The starting design was a nanobody (VHH) modelled against a peptidyl-prolyl cis-trans isomerase. Nothing was measured experimentally: all structures and binding effects were computational predictions.

Target sequence: MKKVFLTTALILASSHLFANTMVDMKTSMGNIEIELFDDKAPVSAKNFENYIKSNFYSGTIFHRVIPGFMVQGGGLDANMIEKATKAPIVNEANNGLKNNRGTLAMARTSNPNSATSQFFINVADNNFLNRSNMDAGYAVFGKVTKGMEIVDKIVNAPTGNYGMHQNVPKQLIKIISVQIKSNK

Starting nanobody: EVQLVESGGGLVQPGGSLRLSCAASGFTFSSYRMSWVRQAPGKGLEWIGRINKDGDTFYNPSLESLVTISRDNSKNTLYLQMNSLRAEDTATYYCARDGDSDDSMLSPMAYWGQGTTVTVSS

Structure prediction before any mutation:
Amino acid sequence: MKKVFLTTALILASSHLFANTMVDMKTSMGNIEIELFDDKAPVSAKNFENYIKSNFYSGTIFHRVIPGFMVQGGGLDANMIEKATKAPIVNEANNGLKNNRGTLAMARTSNPNSATSQFFINVADNNFLNRSNMDAGYAVFGKVTKGMEIVDKIVNAPTGNYGMHQNVPKQLIKIISVQIKSNK
Amino acid sequence: EVQLVESGGGLVQPGGSLRLSCAASGFTFSSYRMSWVRQAPGKGLEWIGRINKDGDTFYNPSLESLVTISRDNSKNTLYLQMNSLRAEDTATYYCARDGDSDDSMLSPMAYWGQGTTVTVSS
């Protein structure tokens, strides 16, 4: 009688822990570290990475800051001129992420699928920006992991008008560089 | 030039009522939905509600019983009626053009007024 030992290989399903992309943003007011939500906002996170890799954000400004609300940038140069962008992306605001303090979201026009390079950082819990029956929402794609005090400094900068633009920092607040660090 | 000018703020006693106005110019007011927002001292921004171009209103559920938003398109004016005011309603109140313009000024809420201050105090 041949004893057949059936060795059942137990295949442990290893969950592959894919670390989210980490980003260093150097600004004229200090440095900020950002986690991108590659898993929940893959289109928006990839779009942001593509602008980083092309050095698009270097020399752009935070051109719109509103205390208690958000800081917005990544589209205009130091002369308040919009830089040429790539094709717009779909709106990922249905991803379950909320516009809470410290999160990054894509700026856009009234067309939900119009985001390109511009983003904003929430400095408060901005629930009215979330997807709802009344609004397509603003797609959260990342969060500040270090340097939220720098963001708070930026948002409280003195502002004025510049042509049609409101809430423009009176002294330029530049994005000096944005670099992908490594997966978290 | 898009302009939004709030007025009607001031000192009011608890339980009182106040009507705020927002005069709009520099755009086709009747074609835009509008929002009211407020910011109490030391607090984050609180959305009050929204009125569509057709007059339909939507409110923050926590404020719905206290506020009524209306518009007069013939006067390019947005209104906020507030009743039964409490000390926690002390804030600066802003009107905003609610980000559905196809212009180069990407938002959230691209255009805001300067605000009008409401103080609810004995």

Numbering runs sequentially along each chain, without an antibody scheme. The binder's CDR3 supplied much of the interface, with Pro108 and Met109 hydrogen-bonding through their backbones to target Arg64 and resting on a hydrophobic patch around target Phe69 and Phe128. Framework residues Leu45, Trp47 and Trp112 lay against the same patch. Binder Arg33 (CDR1) and Arg50 (CDR2) formed salt bridges with target Asp135.

## Variant 1: p.Pro108Gln

Against the target, the p.Pro108Gln form was predicted to perform far worse than the starting baseline, and it was dropped. The CDR3 proline had nestled among target Phe69, Phe120, Leu129 and Tyr138. With glutamine, the binder could not be placed reliably, plausibly because a polar amide is costly to bury among these hydrophobic side chains.

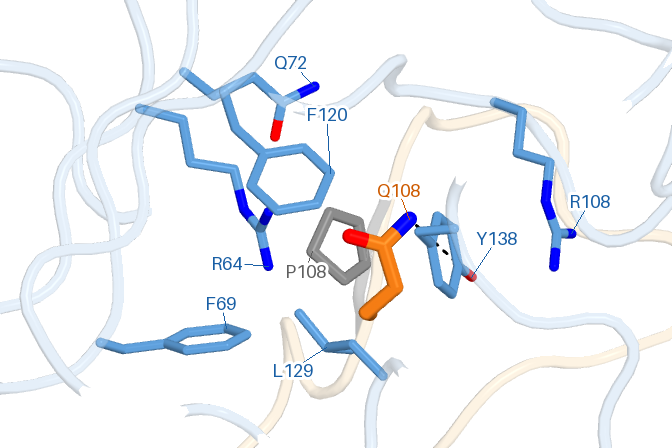
Binder p.Pro108Gln near target Arg64, Phe69 and Tyr138, with the old side chain gray, the new one orange and target residues blue. In every panel, a dashed line is a polar contact in that particular model; some don't hold up in repeat predictions, and the text doesn't count them.

## Variant 2: p.Met105Glu + p.Pro108Ile + p.Met109Phe

For p.Met105Glu + p.Pro108Ile + p.Met109Phe, predicted binding moved upward, and this CDR3 variant became the baseline. Binder Met105 had leaned on target His165, which the glutamate only grazed. Binder Ile108 kept the proline's partners except target Phe120, and binder Phe109 kept the methionine's, now setting a ring against target Phe69 and Phe128. Better filling of the hydrophobic patch may explain the gain, but no replacement was tested alone.

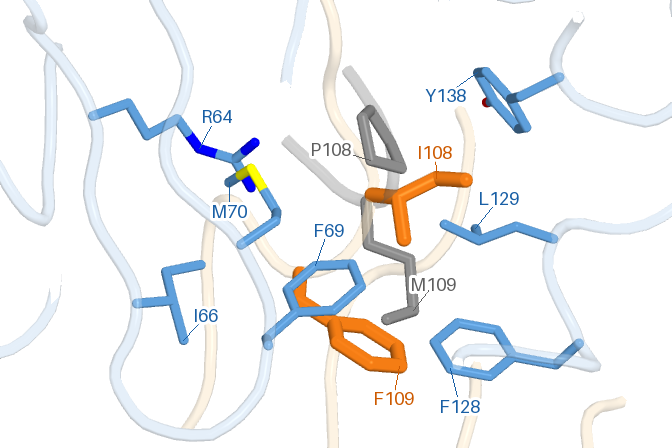
Binder p.Pro108Ile + p.Met109Phe with target Arg64, Phe69, Phe128 and Leu129.

## Variant 3: p.Asp56Lys + p.Phe58Leu

When p.Asp56Lys + p.Phe58Leu was introduced in CDR2, the modelled complex was about as tight as before, so the baseline stayed. Binder position 56 made no lasting contact with either charge. Leucine took over the phenylalanine's contact with target Met134, suggesting that a ring was not essential there.

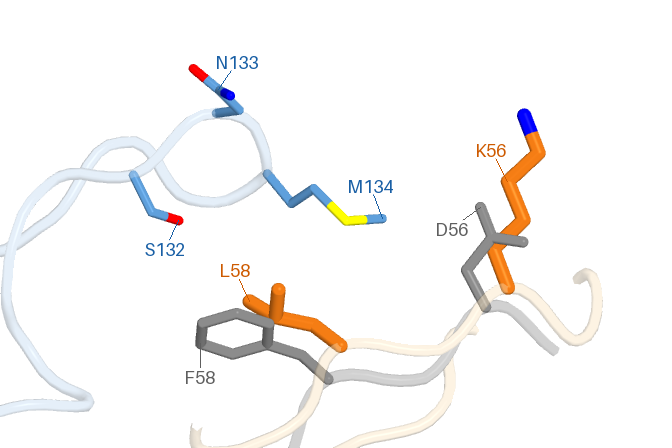
Binder p.Asp56Lys + p.Phe58Leu with target Ser132, Asn133 and Met134.

## Variant 4: p.Asn52Asp + p.Phe58Leu

The p.Asn52Asp + p.Phe58Leu form was computed to perform roughly on a par with the baseline and was not kept. CDR2 position 52 had no steady partner before or after. This time binder Leu58 left target Met134 and merely brushed target Ser132, so the lost contact probably contributed little.

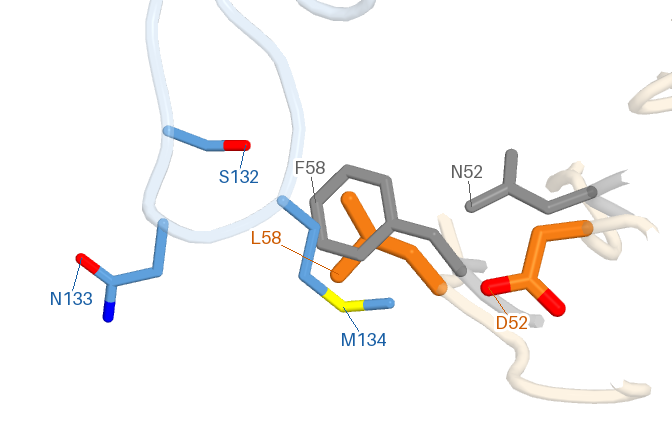
Binder p.Asn52Asp + p.Phe58Leu with target Ser132, Asn133 and Met134.

## Variant 5: p.Phe29Ile + p.Leu106Tyr

With p.Phe29Ile + p.Leu106Tyr, predicted binding rose, and both replacements entered the baseline. In CDR3, Leu106 had only skimmed the target. Tyrosine settled against target Ala107, Arg108, Thr109 and Gln118, hydrogen-bonded to the backbone of target Ser114, and bonded through its own backbone to target Gln72. Binder Gln39 also gained a hydrogen bond to the backbone of target Pro67.

A large ring with a hydroxyl seems suited to these mostly polar loops. CDR1 position 29 had no steady contact either way, although an indirect contribution could not be excluded.

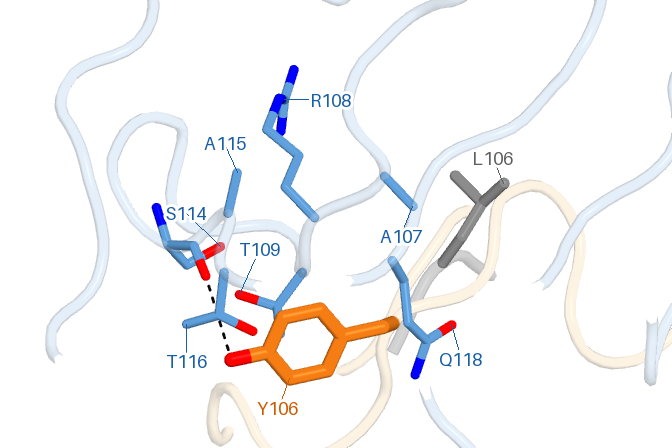
Binder p.Leu106Tyr with target Arg108, Thr109, Ser114 and Gln118.

## Variant 6: p.Phe109Asp

Introducing p.Phe109Asp made the predicted complex far weaker, and the baseline stood. The CDR3 phenylalanine had lain against target Phe69 and Phe128, whereas aspartate gave no dependable binding geometry. A short, charged side chain would likely give up its water there for little in return.

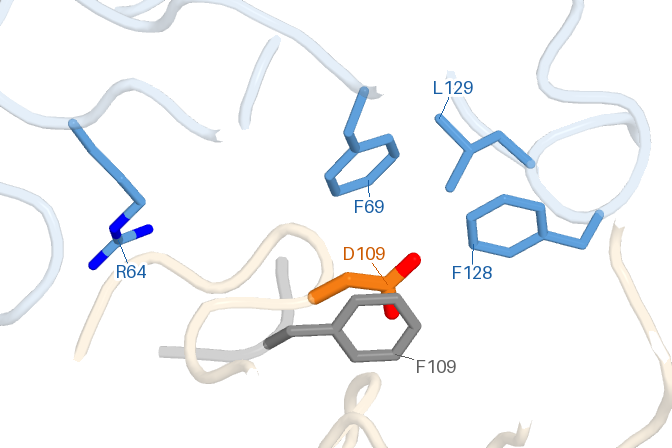
Binder p.Phe109Asp with target Arg64, Phe69, Phe128 and Leu129.

## Variant 7: p.Asp100Val

The p.Asp100Val form fared worse than the baseline in the predictions and was discarded. The CDR3 aspartate's light contact with target Ser110 disappeared, as did the backbone hydrogen bond between binder Leu45 and target Gly68. A polar side chain may be preferable beside that serine, though so faint a contact is a thin explanation.

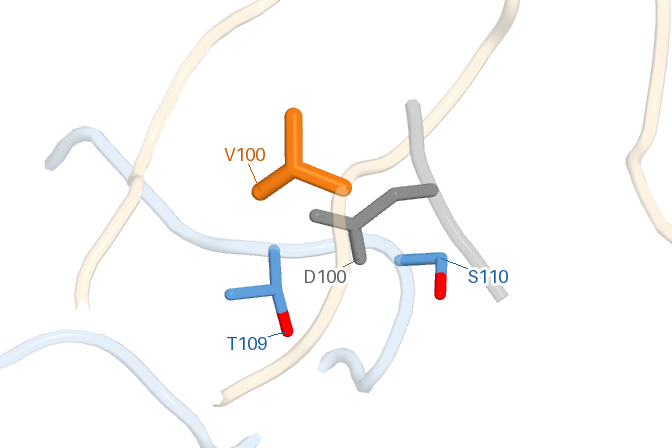
Binder p.Asp100Val with target Thr109 and Ser110.

## Variant 8: p.Ser107Ala

For p.Ser107Ala, the direction of computed binding was upward, and alanine was carried forward. Both the old and the new CDR3 residue rested against target Arg64, so the contacts did not explain the gain. Removing a partly buried hydroxyl may have helped.

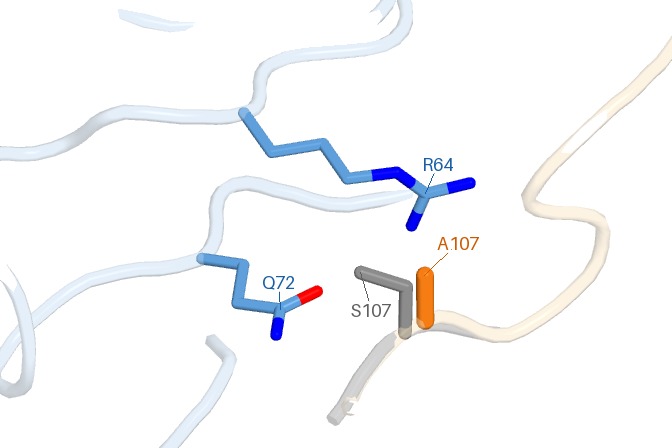
Binder p.Ser107Ala with target Arg64 and Gln72.

## Variant 9: p.Phe109Ile

With p.Phe109Ile in place, the modelled complex was far weaker than the baseline, so phenylalanine stayed. Isoleucine preserved the backbone hydrogen bond to target Arg64 and the contact with target Phe128, but no longer reached target Phe69. Binder Asp100 also lost a backbone hydrogen bond to target Ser110. Hydrophobicity alone was apparently insufficient without the ring's reach and flat face.

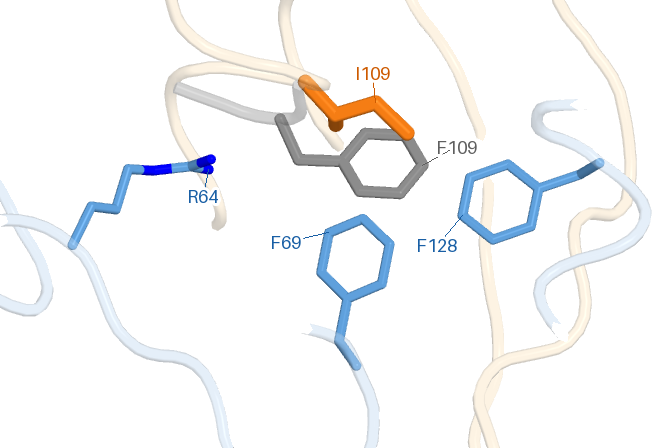
Binder p.Phe109Ile with target Arg64, Phe69 and Phe128.

## Variant 10: p.Arg50Leu

The p.Arg50Leu form was predicted to perform far worse than the baseline and was set aside. The CDR2 arginine had formed a salt bridge with target Asp135 and a hydrogen bond to the backbone of target Met134. Leucine could make neither and found no other partner, which probably drove the decline. CDR3 also lost contacts with target Ser110 and Phe120.

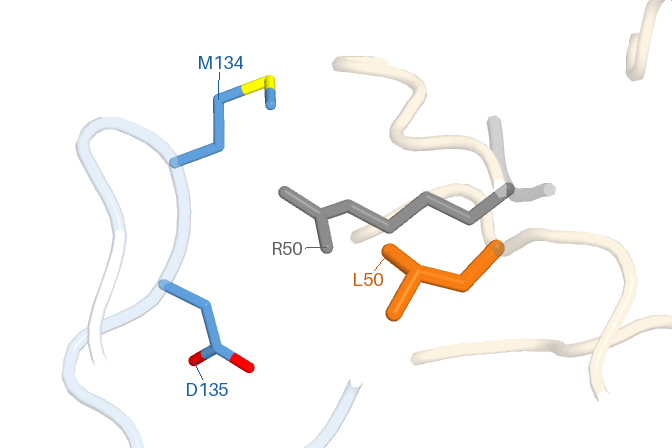
Binder p.Arg50Leu with target Met134 and Asp135.

## Variant 11: p.Asn52Asp + p.Glu105Gln

Predicted binding went up with p.Asn52Asp + p.Glu105Gln, and the pair joined the baseline. Binder position 52 still had no steady partner. In CDR3, Gln105 kept the glutamate's glancing contacts with target Arg108 and Thr109 and added similar ones with target Met164 and His165. Binder Ala107 gained a backbone hydrogen bond with target Arg108, while CDR3 lost hydrogen bonds to target Ser110 and Ser114 and contact with target Phe120.

Removing the charge at 105 may have helped, since variant 4 had included p.Asn52Asp without benefit. However, neither replacement was isolated, and the mixed contact changes gave no clear explanation.

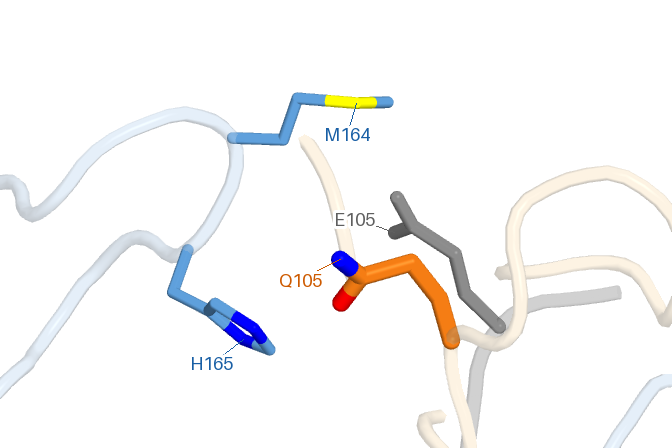
Binder p.Glu105Gln with target Met164 and His165.

## Variant 12: p.Phe109Val

When p.Phe109Val was introduced, the computed complex was far weaker, and the baseline was retained. Valine held the backbone hydrogen bond to target Arg64 but reached neither target Phe69 nor Phe128, and binder Gln39 lost its bond to target Pro67. The backbone bond apparently could not compensate for so short a side chain.

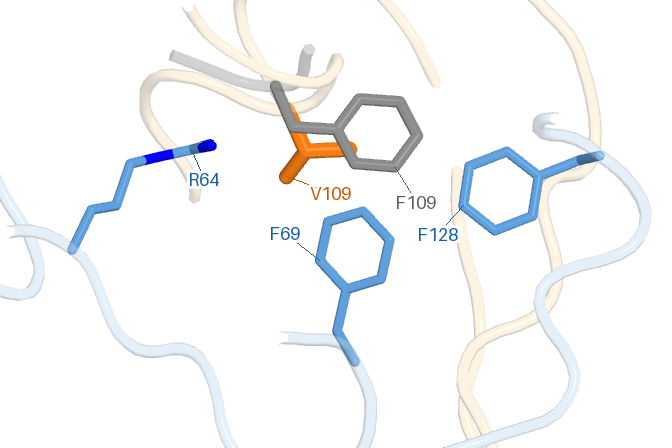
Binder p.Phe109Val with target Arg64, Phe69 and Phe128.

## Variant 13: p.Arg33Glu + p.Ser104Glu

Against the target, the p.Arg33Glu + p.Ser104Glu form was expected to perform far worse than the baseline, and neither replacement was kept. CDR1 lost its salt bridge to target Asp135, which the new glutamate may also have repelled. CDR3 position 104 traded a marginal contact with target Glu82 for one with target Thr109. Binder Tyr106 lost its bond to target Gln72, and binder Ala107 came away from target Arg64. Either replacement could have contributed.

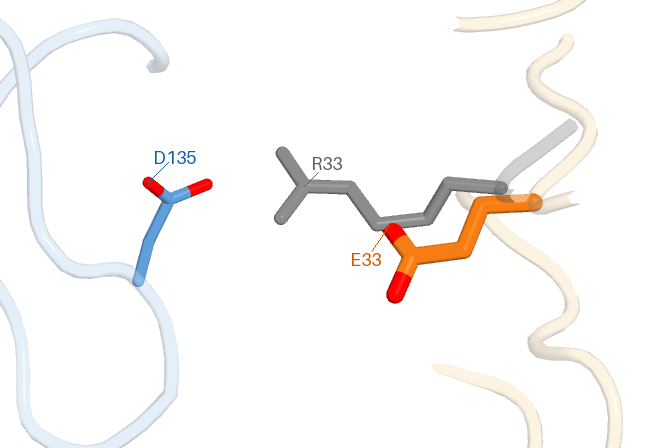
Binder p.Arg33Glu with target Asp135.

## Variant 14: p.Arg33Gln

For p.Arg33Gln, predicted binding moved downward, so arginine remained. Neutral glutamine gave up the salt bridge to target Asp135 and made no lasting contact in its place. This single replacement suggested that binder position 33 needed positive charge as well as polarity.

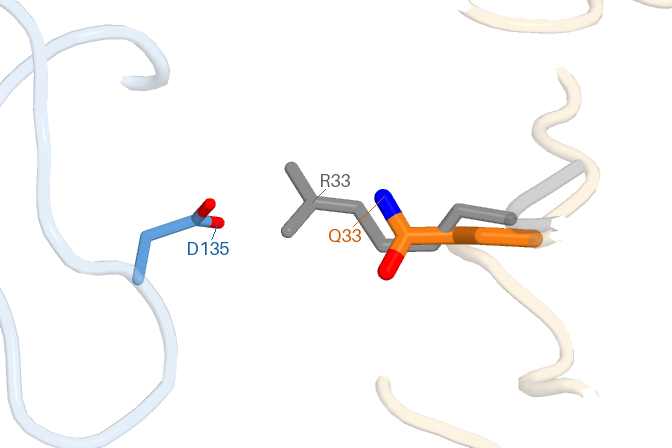
Binder p.Arg33Gln with target Asp135.

## Variant 15: p.Tyr106Leu + p.Ala107Ser

When p.Tyr106Leu + p.Ala107Ser restored the starting residues at these CDR3 positions, the modelled complex was weaker, and the baseline held. Leucine made only light contacts, losing the tyrosine's backbone bond to target Gln72 and its close fit against target Arg108, Thr109 and Gln118. Serine shifted from target Arg64 to target Thr109 and gained a hydrogen bond to target Tyr138, which apparently did not offset the losses. The result agreed with variants 5 and 8.

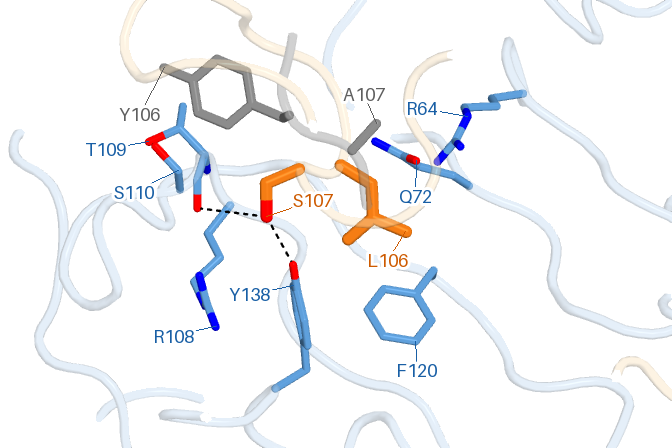
Binder p.Tyr106Leu + p.Ala107Ser with target Arg64, Gln72, Arg108, Thr109 and Tyr138.

## Final design

The best design was variant 11, predicted to bind far better than the start, with a confidently modelled interface. Relative to the start, it carried p.Phe29Ile + p.Asn52Asp + p.Met105Gln + p.Leu106Tyr + p.Ser107Ala + p.Pro108Ile + p.Met109Phe.

Final nanobody: EVQLVESGGGLVQPGGSLRLSCAASGFTISSYRMSWVRQAPGKGLEWIGRIDKDGDTFYNPSLESLVTISRDNSKNTLYLQMNSLRAEDTATYYCARDGDSDDSQYAIFAYWGQGTTVTVSS

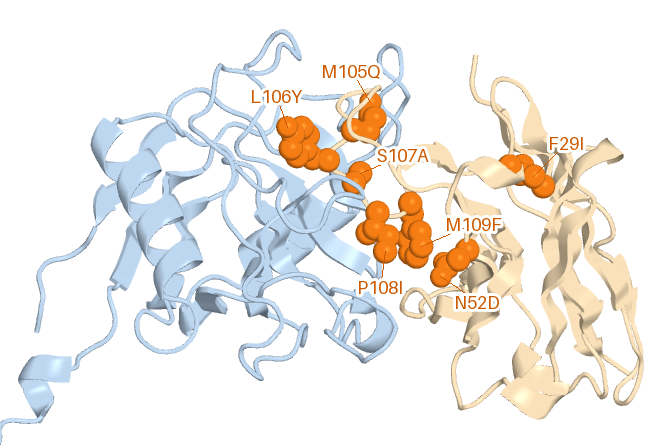
The final complex, with the target pale blue, the binder pale orange and side chains that differ from the start as orange spheres.

## What the target wants

The predictions favored a hydrophobic CDR3 core, with phenylalanine at binder position 109 spanning target Phe69 and Phe128, and a nonpolar residue such as isoleucine at 108. Beside it, they favored tyrosine at 106 and alanine at 107. They also preferred arginines at binder positions 33 and 50, both paired with target Asp135. Support for a neutral residue at binder position 105 was less direct, and positions 52, 56 and 58 appeared tolerant of the replacements tried.

The predictions argued against glutamine at binder position 108, charged or shorter branched side chains at 109, valine in place of aspartate at 100, and removing either arginine.